# Side-chain swaps in a nanobody modelled against an Arabidopsis glycosyltransferase

The target was glycosyltransferase family protein 64 C3 from Arabidopsis thaliana, possibly just one domain of it. The site combined helices rich in arginine and lysine with loops that included three consecutive aspartates.

Target sequence: DPDPCDATNQREFQKLRSDQITVLINGYSEYRIPLLQTIVASYSSSSIVSSILVLWGNPSTPDQLLDQLYQNLTQYSPGSASISLIQQSSSSLNARFLPRSSVDTRAVLICDDDVEIDQRSLEFAFSVWKSNPDRLVGTFVRSHGFDLQGKEWIYTVHPDKYSIVLTKFMMMKQDYLFEYSCKGGVEMEEMRMIVDQMRNCEDILMNFVAADRLRAGPIMVGAERVRDWGDARNEEVEERVRDVGLSSRRVEHRKRRGNCIREFHRVMGKMPLMYSYGKVVNSVGEQGLCRKAGKLVFCDRD

Starting nanobody (VHH): QVQLQESGGGLVQPGGSLRLSCAASGFTFSDYWMSWVRQAPGEGREWVSDISGSGGYTYYADSVKGRFTIARDNVKNTLYLLMDSLKSDDTAVYYCARELYYDSSGEGYMDYWGQGTQVTVSS

Predicted starting complex, target first:
């Protein structure tokens, strides 16, 4: 049981595997176990996935249920990826970013237990990350902003820029785990405590860490097919989630995440988040629309 | 084994006041955000208010802001909703709920709910 912050356990980037990724996926809800099993099976079928670590954050889950979950994960998952089920000692959201000696790949994929993405889009995201290994790469983005009337930082969505990648799908250099969990002294300790107090915002804090280190924003990648089972606006979300997903709740959520941004800014004494513009897509030749032979077609097309 | 039990509901005239309580057991109460959610007859559930584990952050639906106050006592493991200036629109069953986590789309999950307590505001 090694100390996750023992620096002697950190491997040099150049000695880590460059051809594959390690998937770190959170689980908590017993109700989502069937979906979690499906998502793990999907990732395991990809040749670019070396291993999948299922991080189980509910300490109250009976051992018998966890044993059955592990058996199902290994039995019904195709491919050669190794699969581990790790019962975490606490429900802290910070624990998803603990460095782990079993991670032997340059890239890690941080993801939730309710988002599916197709294999081609996963491979494309990895290609983009390989060209930009210091950047956070993901499919779901949001923005910080400054509200001039209220004179405060806020959490928002802009139509043309972003600064935050969500843990729904966040690919990153594996040593950011060590940066988040083990470095930054008393400032990072206080910010991780804010995450625990809010029971929220670990994704925002990781974006602060990456932006501060790199002085650059994240990269959004497009996906051909994505399903987000956790968003109540989708038709397949459970009834009880839809009932309490009222519009006022969404406003409260944005305010709560805005409070995180303000607290992180206060603790650091600066705003390291930086905007990125544009989405990287797996497409060539799109140039806008032209009228050819009475039809609207892309201009770069015969 | 997580248990939540509400009390303090009743019949009150418009403009009156009530205090709801929710006794919590079976978990470390101070580690979790807690919420009040209400359901009027024939309608869906409506989020009312929530409070952080320490009590340092509180949020309210616009419909109750300024009239309702959420509070907690972490020594007694009890959540409160102080309701003033009650209106007929506030008639509902009020539930205490423990928050599980938030997805990034702004949807939170409540993993444990109380049985509810009826509040009726009528003249």
């Amino acid at each position: 049981d090694p100390d996750p912050c023992d620096a002697t356990n950190q491997r040099e980037f150049q000695k880590l595997r460059s051809d594959q990724i390690t998937v770190l996926i959170n689980g908590y809800s017993e109700y989502r176990i069937p979906l979690l099993q499906t998502i793990v099976a999907s990732y395991s079928s990809s040749s670019i996935v070396s291993s999948i670590l299922v991080l189980w954050g509910n300490p109250s889950t009976p051992d018998q249920l966890l044993d059955q979950l592990y058996q199902n994960l290994t039995q019904y998952s195709p491919g050669s990826a190794s699969i581990s089920l790790i019962q975490q000692s606490s429900s802290s959201l910070n624990a998803r970013f603990l460095p782990r000696s079993s991670v032997d790949t340059r890239a890690v994929l941080i993801c939730d237990d309710d988002v599916e993405i197709d294999q081609r889009s996963l491979e494309f995201a990895f290609s983009v990350w390989k060209s930009n290994p210091d950047r956070l790469v993901g499919t779901f983005v949001r923005s910080h902003g400054f509200d001039l009337q209220g004179k405060e930082w806020i959490y928002t969505v802009h139509p043309d820029k972003y600064s935050i990648v969500l843990t729904k799908f966040m690919m990153m250099k594996q040593d950011y785990l060590f940066e988040y969990s083990c470095k930054g002294g008393v400032e990072m300790e206080e910010m991780r405590m804010i995450v625990d107090q809010m029971r929220n915002c670990e994704d925002i804090l990781m974006n602060f860490v990456a932006a501060d280190r790199l002085r650059a924003g994240p990269i959004m990648v497009g996906a051909e097919r994505v399903r987000d089972w956790g968003d109540a606006r989708n038709e397949e979300v459970e009834e009880r989630v839809r009932d309490v997903g009222l519009s006022s709740r969404r406003v409260e959520h944005r305010k709560r995440r805005g409070n995180c941004i303000r607290e992180f800014h206060r603790v650091m004494g600066k705003m390291p988040l930086m905007y990125s513009y544009g989405k990287v897509v797996n497409s060539v030749g799109e140039q806008g629309l032209c009228r050819k032979a009475g039809k609207l077609v892309f201009c770069d097309r015969d | 084994q997580v248990q939540l039990q509400e009390s303090g509901g009743g019949l009150v005239q418009p403009g009156g006041s009530l205090r709801l309580s929710c006794a919590a057991s079976g978990f470390t109460f101070s580690d979790y955000w807690m919420s009040w959610v209400r359901q009027a007859p024939g309608e869906g559930r409506e989020w009312v208010s929530d409070i952080s584990g320490s009590g340092g952050y509180t949020y309210y639906a616009d419909s109750v802001k300024g009239r309702f106050t959420i509070a907690r006592d972490n020594v007694k493991n009890t959540l409160y909703l102080l309701m003033d200036s009650l209106k007929s629109d506030d008639t509902a069953v009020y539930y205490c709920a423990r928050e599980l986590y938030y997805d990034s789309s702004g949807e939170g999950y409540m993993d444990y709910w109380g049985q509810g307590t009826q509040v009726t505001v009528s003249s």

Nothing was measured experimentally, so all structures and binding effects are computational predictions. Numbering runs sequentially along each chain, without an antibody scheme. Each step was made on, and compared with, the best design so far, called the template.

## 1. G53Y + M110F

Binder G53 in CDR2 had no steady target contact, while M110 in CDR3 rested against target V244. With both swapped, the design ranked far lower and was dropped.

The model could not place it confidently, so contacts offered no explanation. A tyrosine may not have fitted where glycine had been, but this step alone could not separate the swaps.

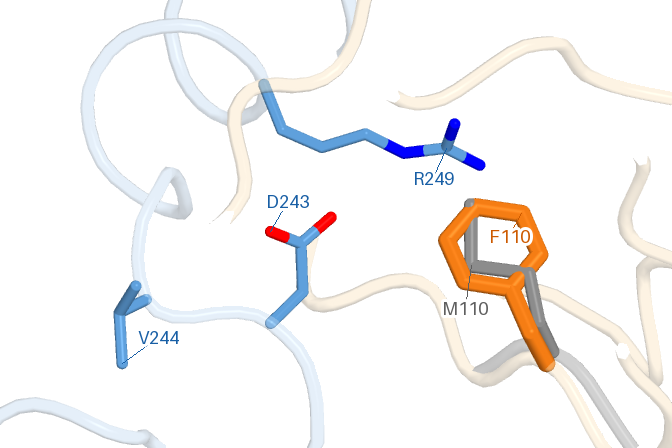
M110F near target D243, V244 and R249, with the old side chain gray, the new one orange and target residues blue. Dashes in these pictures mark polar contacts in a single prediction; the text follows the consensus of the predictions, so the two can differ.

## 2. Y101E + M110F

Here the replacement of M110, next to target V244, was paired with a swap at CDR3 Y101, which had no consistent partner. The modelled interaction stayed about the same, and the starting design remained the template.

F110 lay against target R249 and E101 only grazed target Y28. Binder Y102 lost its hydrogen bond to target R249 and its packing against R256, so gains and losses may have cancelled.

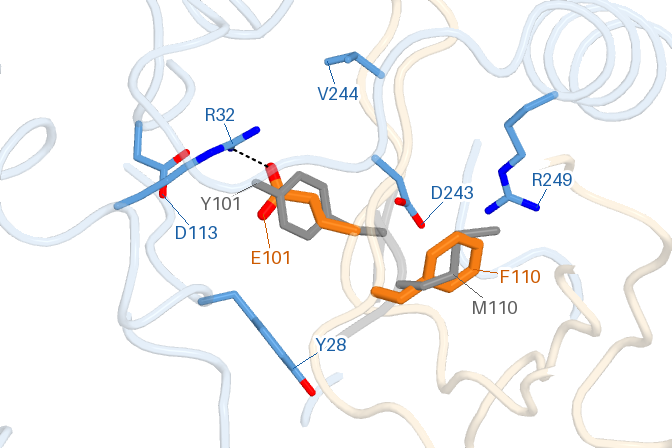
Y101E + M110F with target Y28, R32, D113, D243, V244 and R249.

## 3. M110F

The methionine touching target V244 was next swapped alone. This gave a better predicted binder, which became the template.

F110 again met target R249, and its flat ring probably offered a good surface for the arginine. Since M110F helped by itself, G53Y was the likely problem in step 1, and Y101E seemed to have erased the benefit in step 2.

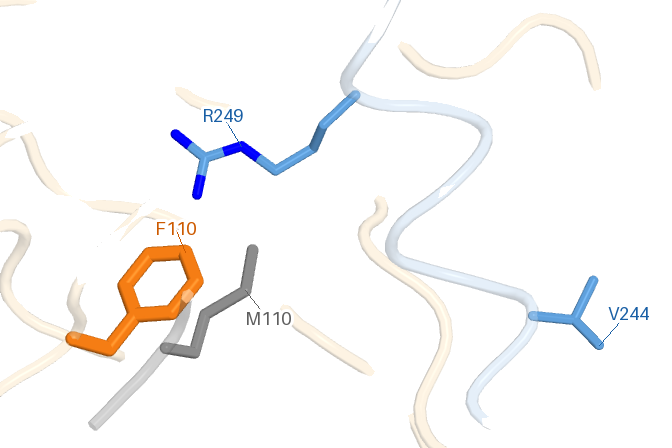
M110F beside target V244 and R249.

## 4. L100T

CDR3 L100 leaned on target Y28 and hydrogen-bonded through its backbone to target R199. Threonine left the ranking essentially unchanged and was not kept.

T100 retained the Y28 contact but not the backbone bond. The pose shifted, bringing binder Y32 onto target Y28 and taking binder Y59 off target K255, plausibly an even trade.

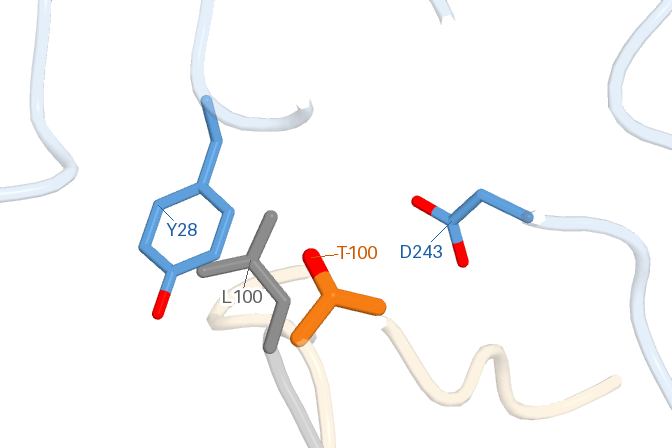
L100T with target Y28 and D243, the old binder superimposed on the new pose.

## 5. S104G

This swap removed the side chain of CDR3 S104, a residue hydrogen-bonded to target D112. In silico, the variant performed much like the template, which stayed in place.

G104 only brushed target R142, L166, K168 and H253. In the shifted pose, binder framework R45 formed a salt bridge with target D243. The serine's bond was apparently either dispensable or compensated elsewhere.

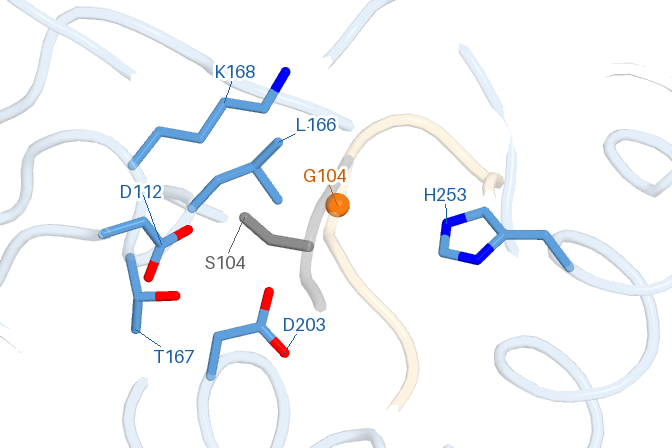
S104G among target D112, L166, T167, K168, D203 and H253.

## 6. D103S + S104G

CDR3 D103 formed a salt bridge with target R32 but also sat near the negatively charged target D114, while S104 bonded to target D112. Replacing both made no appreciable difference to the ranking, and neither swap was adopted.

As the pose moved, S103 took over the hydrogen bond to D112 and added a backbone bond to target T167. Removing the aspartate gave up an attraction and a repulsion together, which may explain the small net effect.

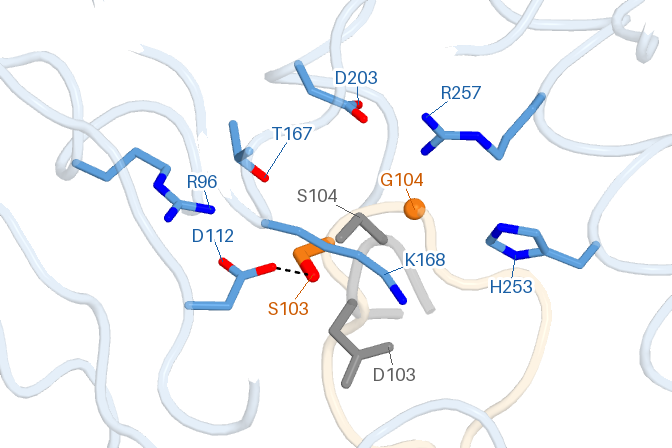
D103S + S104G with target residues including D112, T167, K168 and H253.

## 7. Y59F + D103G

CDR2 Y59 lay across target E252, K255 and R256 and hydrogen-bonded to N259. Binder D103 still sat near target R32 and D114. The modelled interaction got stronger, and both swaps joined M110F in the template.

F59, lacking the hydroxyl, packed against K255, R256 and N259, while G103 barely reached target L93 and R96. The pose shifted so that binder Y57 gained contacts with target Q197 and E263. Glycine may have freed the loop while phenylalanine preserved ring packing, but neither swap was tested alone.

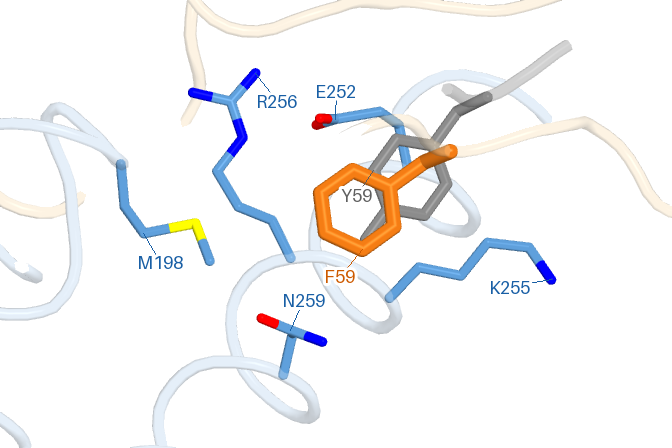
Y59F against target M198, E252, K255, R256 and N259.

## 8. F59Y + L100G + G103D

Two reversions accompanied removal of the leucine that contacted target Y28. Binder F59 had covered target K255, R256 and N259, and G103 had touched little. The result was a poorer predicted binder, so the template held.

Y59 regained its bond to N259, but G100 and D103 made only glancing contacts, and binder Y57 lost target Q197. Undoing step 7 could have accounted for the decline, leaving the cost of L100G uncertain.

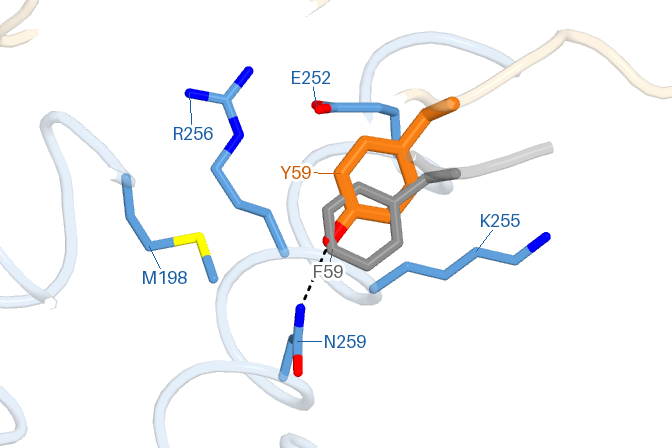
F59Y with target M198, E252, K255, R256 and N259.

## 9. F59Y + Y101R + G103D

The same reversions came with a swap at binder Y101, which in this template rested on target L93 and R199. This combination underperformed in silico and was set aside.

R101 lay against target Y28 but close to the positive charge of target R96. Binder D103 returned to its mixed surroundings at target R32 and D114. Repulsion at R101 may have contributed, although the reversions confounded that reading.

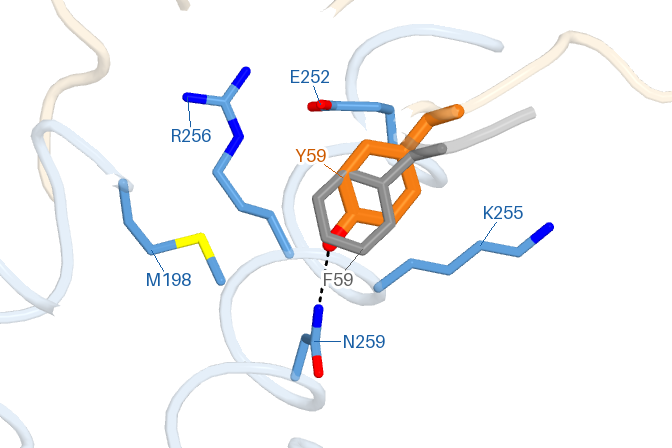
F59Y alongside target M198, E252, K255, R256 and N259.

## 10. Y57E + F59Y + G103D

This time the reversions were combined with a swap at CDR2 Y57, which hydrogen-bonded to target Q197 and spread over Q197, M198, N259 and E263. The modelled interaction became far weaker, and the template was retained.

E57 managed only a hydrogen bond to N259. Binder W33 also lost its bond to the backbone of target M198 and its packing against R199. The drop exceeded those in steps 8 and 9, which shared the reversions, suggesting that glutamate was a poor substitute for a broad ring next to acidic E263.

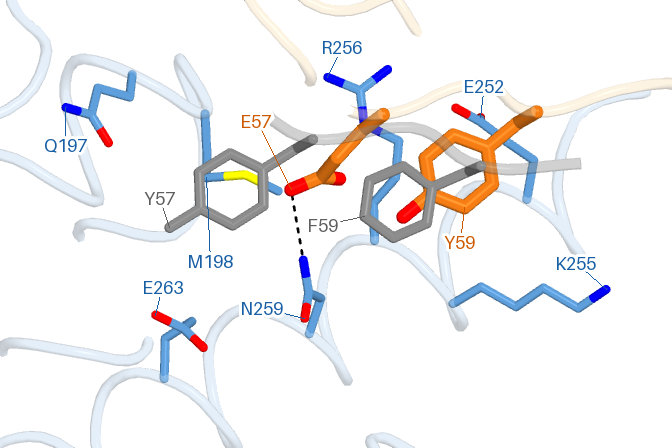
Y57E + F59Y with target residues including Q197, M198, N259 and E263.

## 11. F59Y + G103D + S104T

Alongside the two reversions, threonine replaced binder S104, which now only skimmed target L93, R96 and E202. The design ranked lower and was discarded.

T104 hydrogen-bonded to target D112 and pressed against D203. Elsewhere, binder Y57 lost its packing against target E263, and binder D62 lost its salt bridge to target K255. Whatever threonine added was apparently too little to offset the reversions.

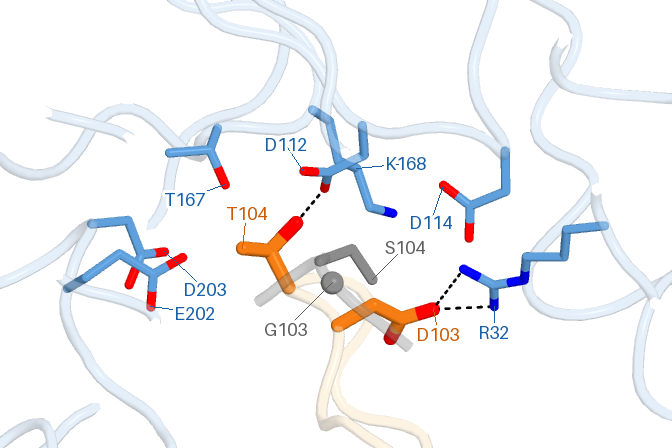
G103D + S104T near target R32, D112, D114 and D203, with the old binder overlaid on the new pose.

## 12. Y102E + S104G + G106K

In CDR3, Y102 contacted target S29 and R32, hydrogen-bonding to the latter. Binder S104 had only faint contacts, and G106 just reached target H253. The triple swap ranked slightly higher and became the template.

E102 formed a salt bridge with target R32, and K106 formed bridges with target D112, D113 and D114. The G104 backbone bonded to target E202 and R257. Charge pairing probably helped, with the gain perhaps limited because E102 also lay near D113, and K106 near R32. No single swap could be credited.

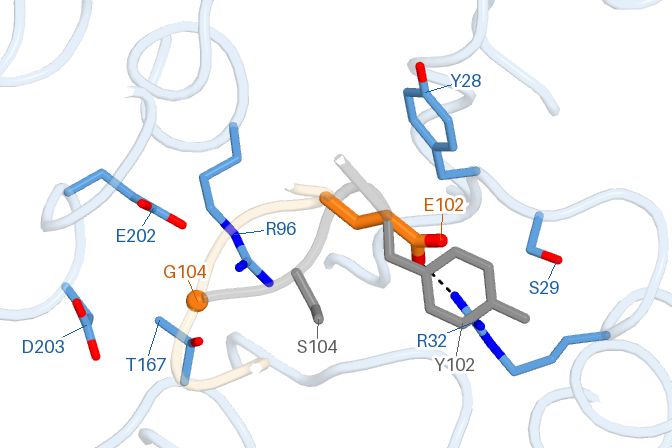
Y102E + S104G with target residues including Y28, S29, R32 and E202.

## 13. F59E + E102V + S105K

Binder F59 rested on target K255, R256 and N259, and binder E102 paired with target R32. Binder S105 touched target L166 and made a backbone bond to H253. Predicted binding weakened, and none of the swaps was carried forward.

E59 gained a salt bridge to R256, and K105 gained one to target D114 while crowding the like-charged R32. V102 kept a contact with target Y28 but could not pair with R32. The new bridges seemingly did not repay the lost ring and the poorer charge balance around R32.

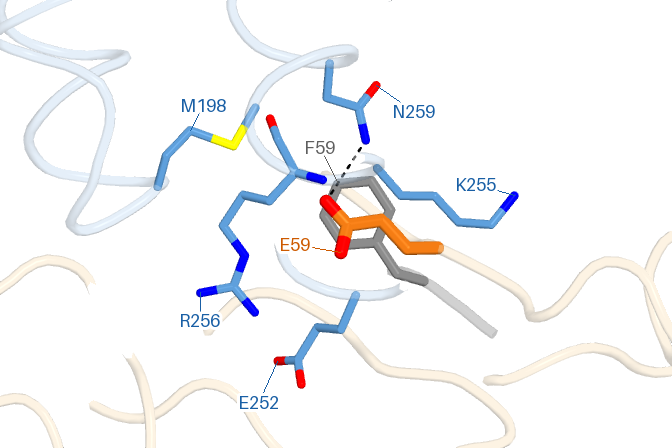
F59E facing target M198, E252, K255, R256 and N259.

## 14. F59Q + E99D + E107Q

The F59 ring on target K255, R256 and N259 was swapped along with two CDR3 glutamates. E99 bridged to target R256 near the like-charged E252, and E107 lay along target R249, R250 and H253. The variant underperformed the template in silico and was not kept.

Q59 contacted only E252. D99 bridged to both R249 and R256, and Q107 added contacts with target G245 and L246. Losing the ring, along with some of binder Y57's contacts to target Q197 and E263, may have outweighed those additions.

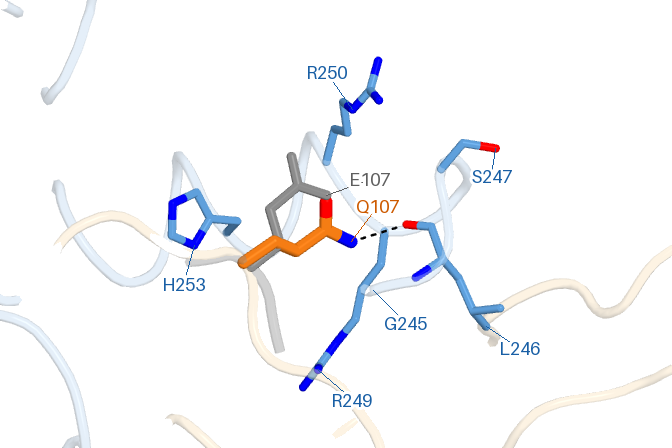
E107Q with target G245, L246, S247, R249, R250 and H253.

## What the predictions favored

The best design came from step 12 and ranked far higher than the start. It carried Y59F + Y102E + D103G + S104G + G106K + M110F.

Final sequence: QVQLQESGGGLVQPGGSLRLSCAASGFTFSDYWMSWVRQAPGEGREWVSDISGSGGYTFYADSVKGRFTIARDNVKNTLYLLMDSLKSDDTAVYYCARELYEGGSKEGYFDYWGQGTQVTVSS

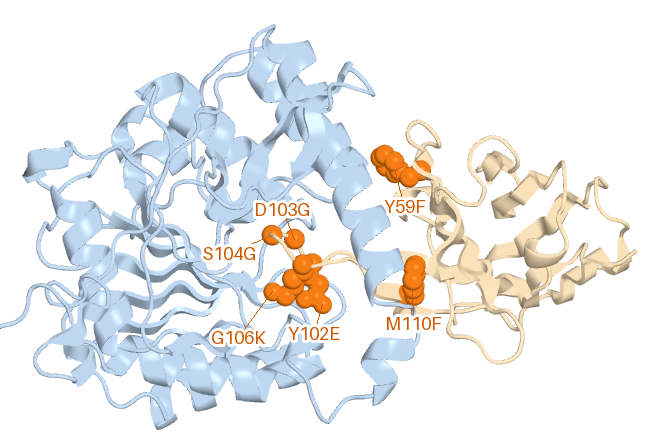
The whole final complex, with the target pale blue, the binder pale orange and side chains that differ from the start as orange spheres.

The predictions favored aromatic side chains against the target's helices. In the confidently modelled final complex, binder W33 and Y57 covered the area around target Q197 and M198, while F59 lay on target K255, R256 and N259. Phenylalanine at binder position 110 was the only swap shown to help alone, although it ended up against target V244, as did binder W113, rather than R249.

Around those rings, the models preferred locally matched charges: acidic binder D50 and E99 at target R256, D62 at target K255, E102 at target R32, and basic K106 at target D112 to D114. Glycine suited binder positions 103 and 104, though its benefits appeared only in combinations.

The predictions argued against tyrosine at binder position 53 and glutamate at 57 and, less firmly, against a charge at 101 or glutamate or glutamine at 59. Designs that gave up an aromatic ring in CDR2 ranked lower even when they gained salt bridges.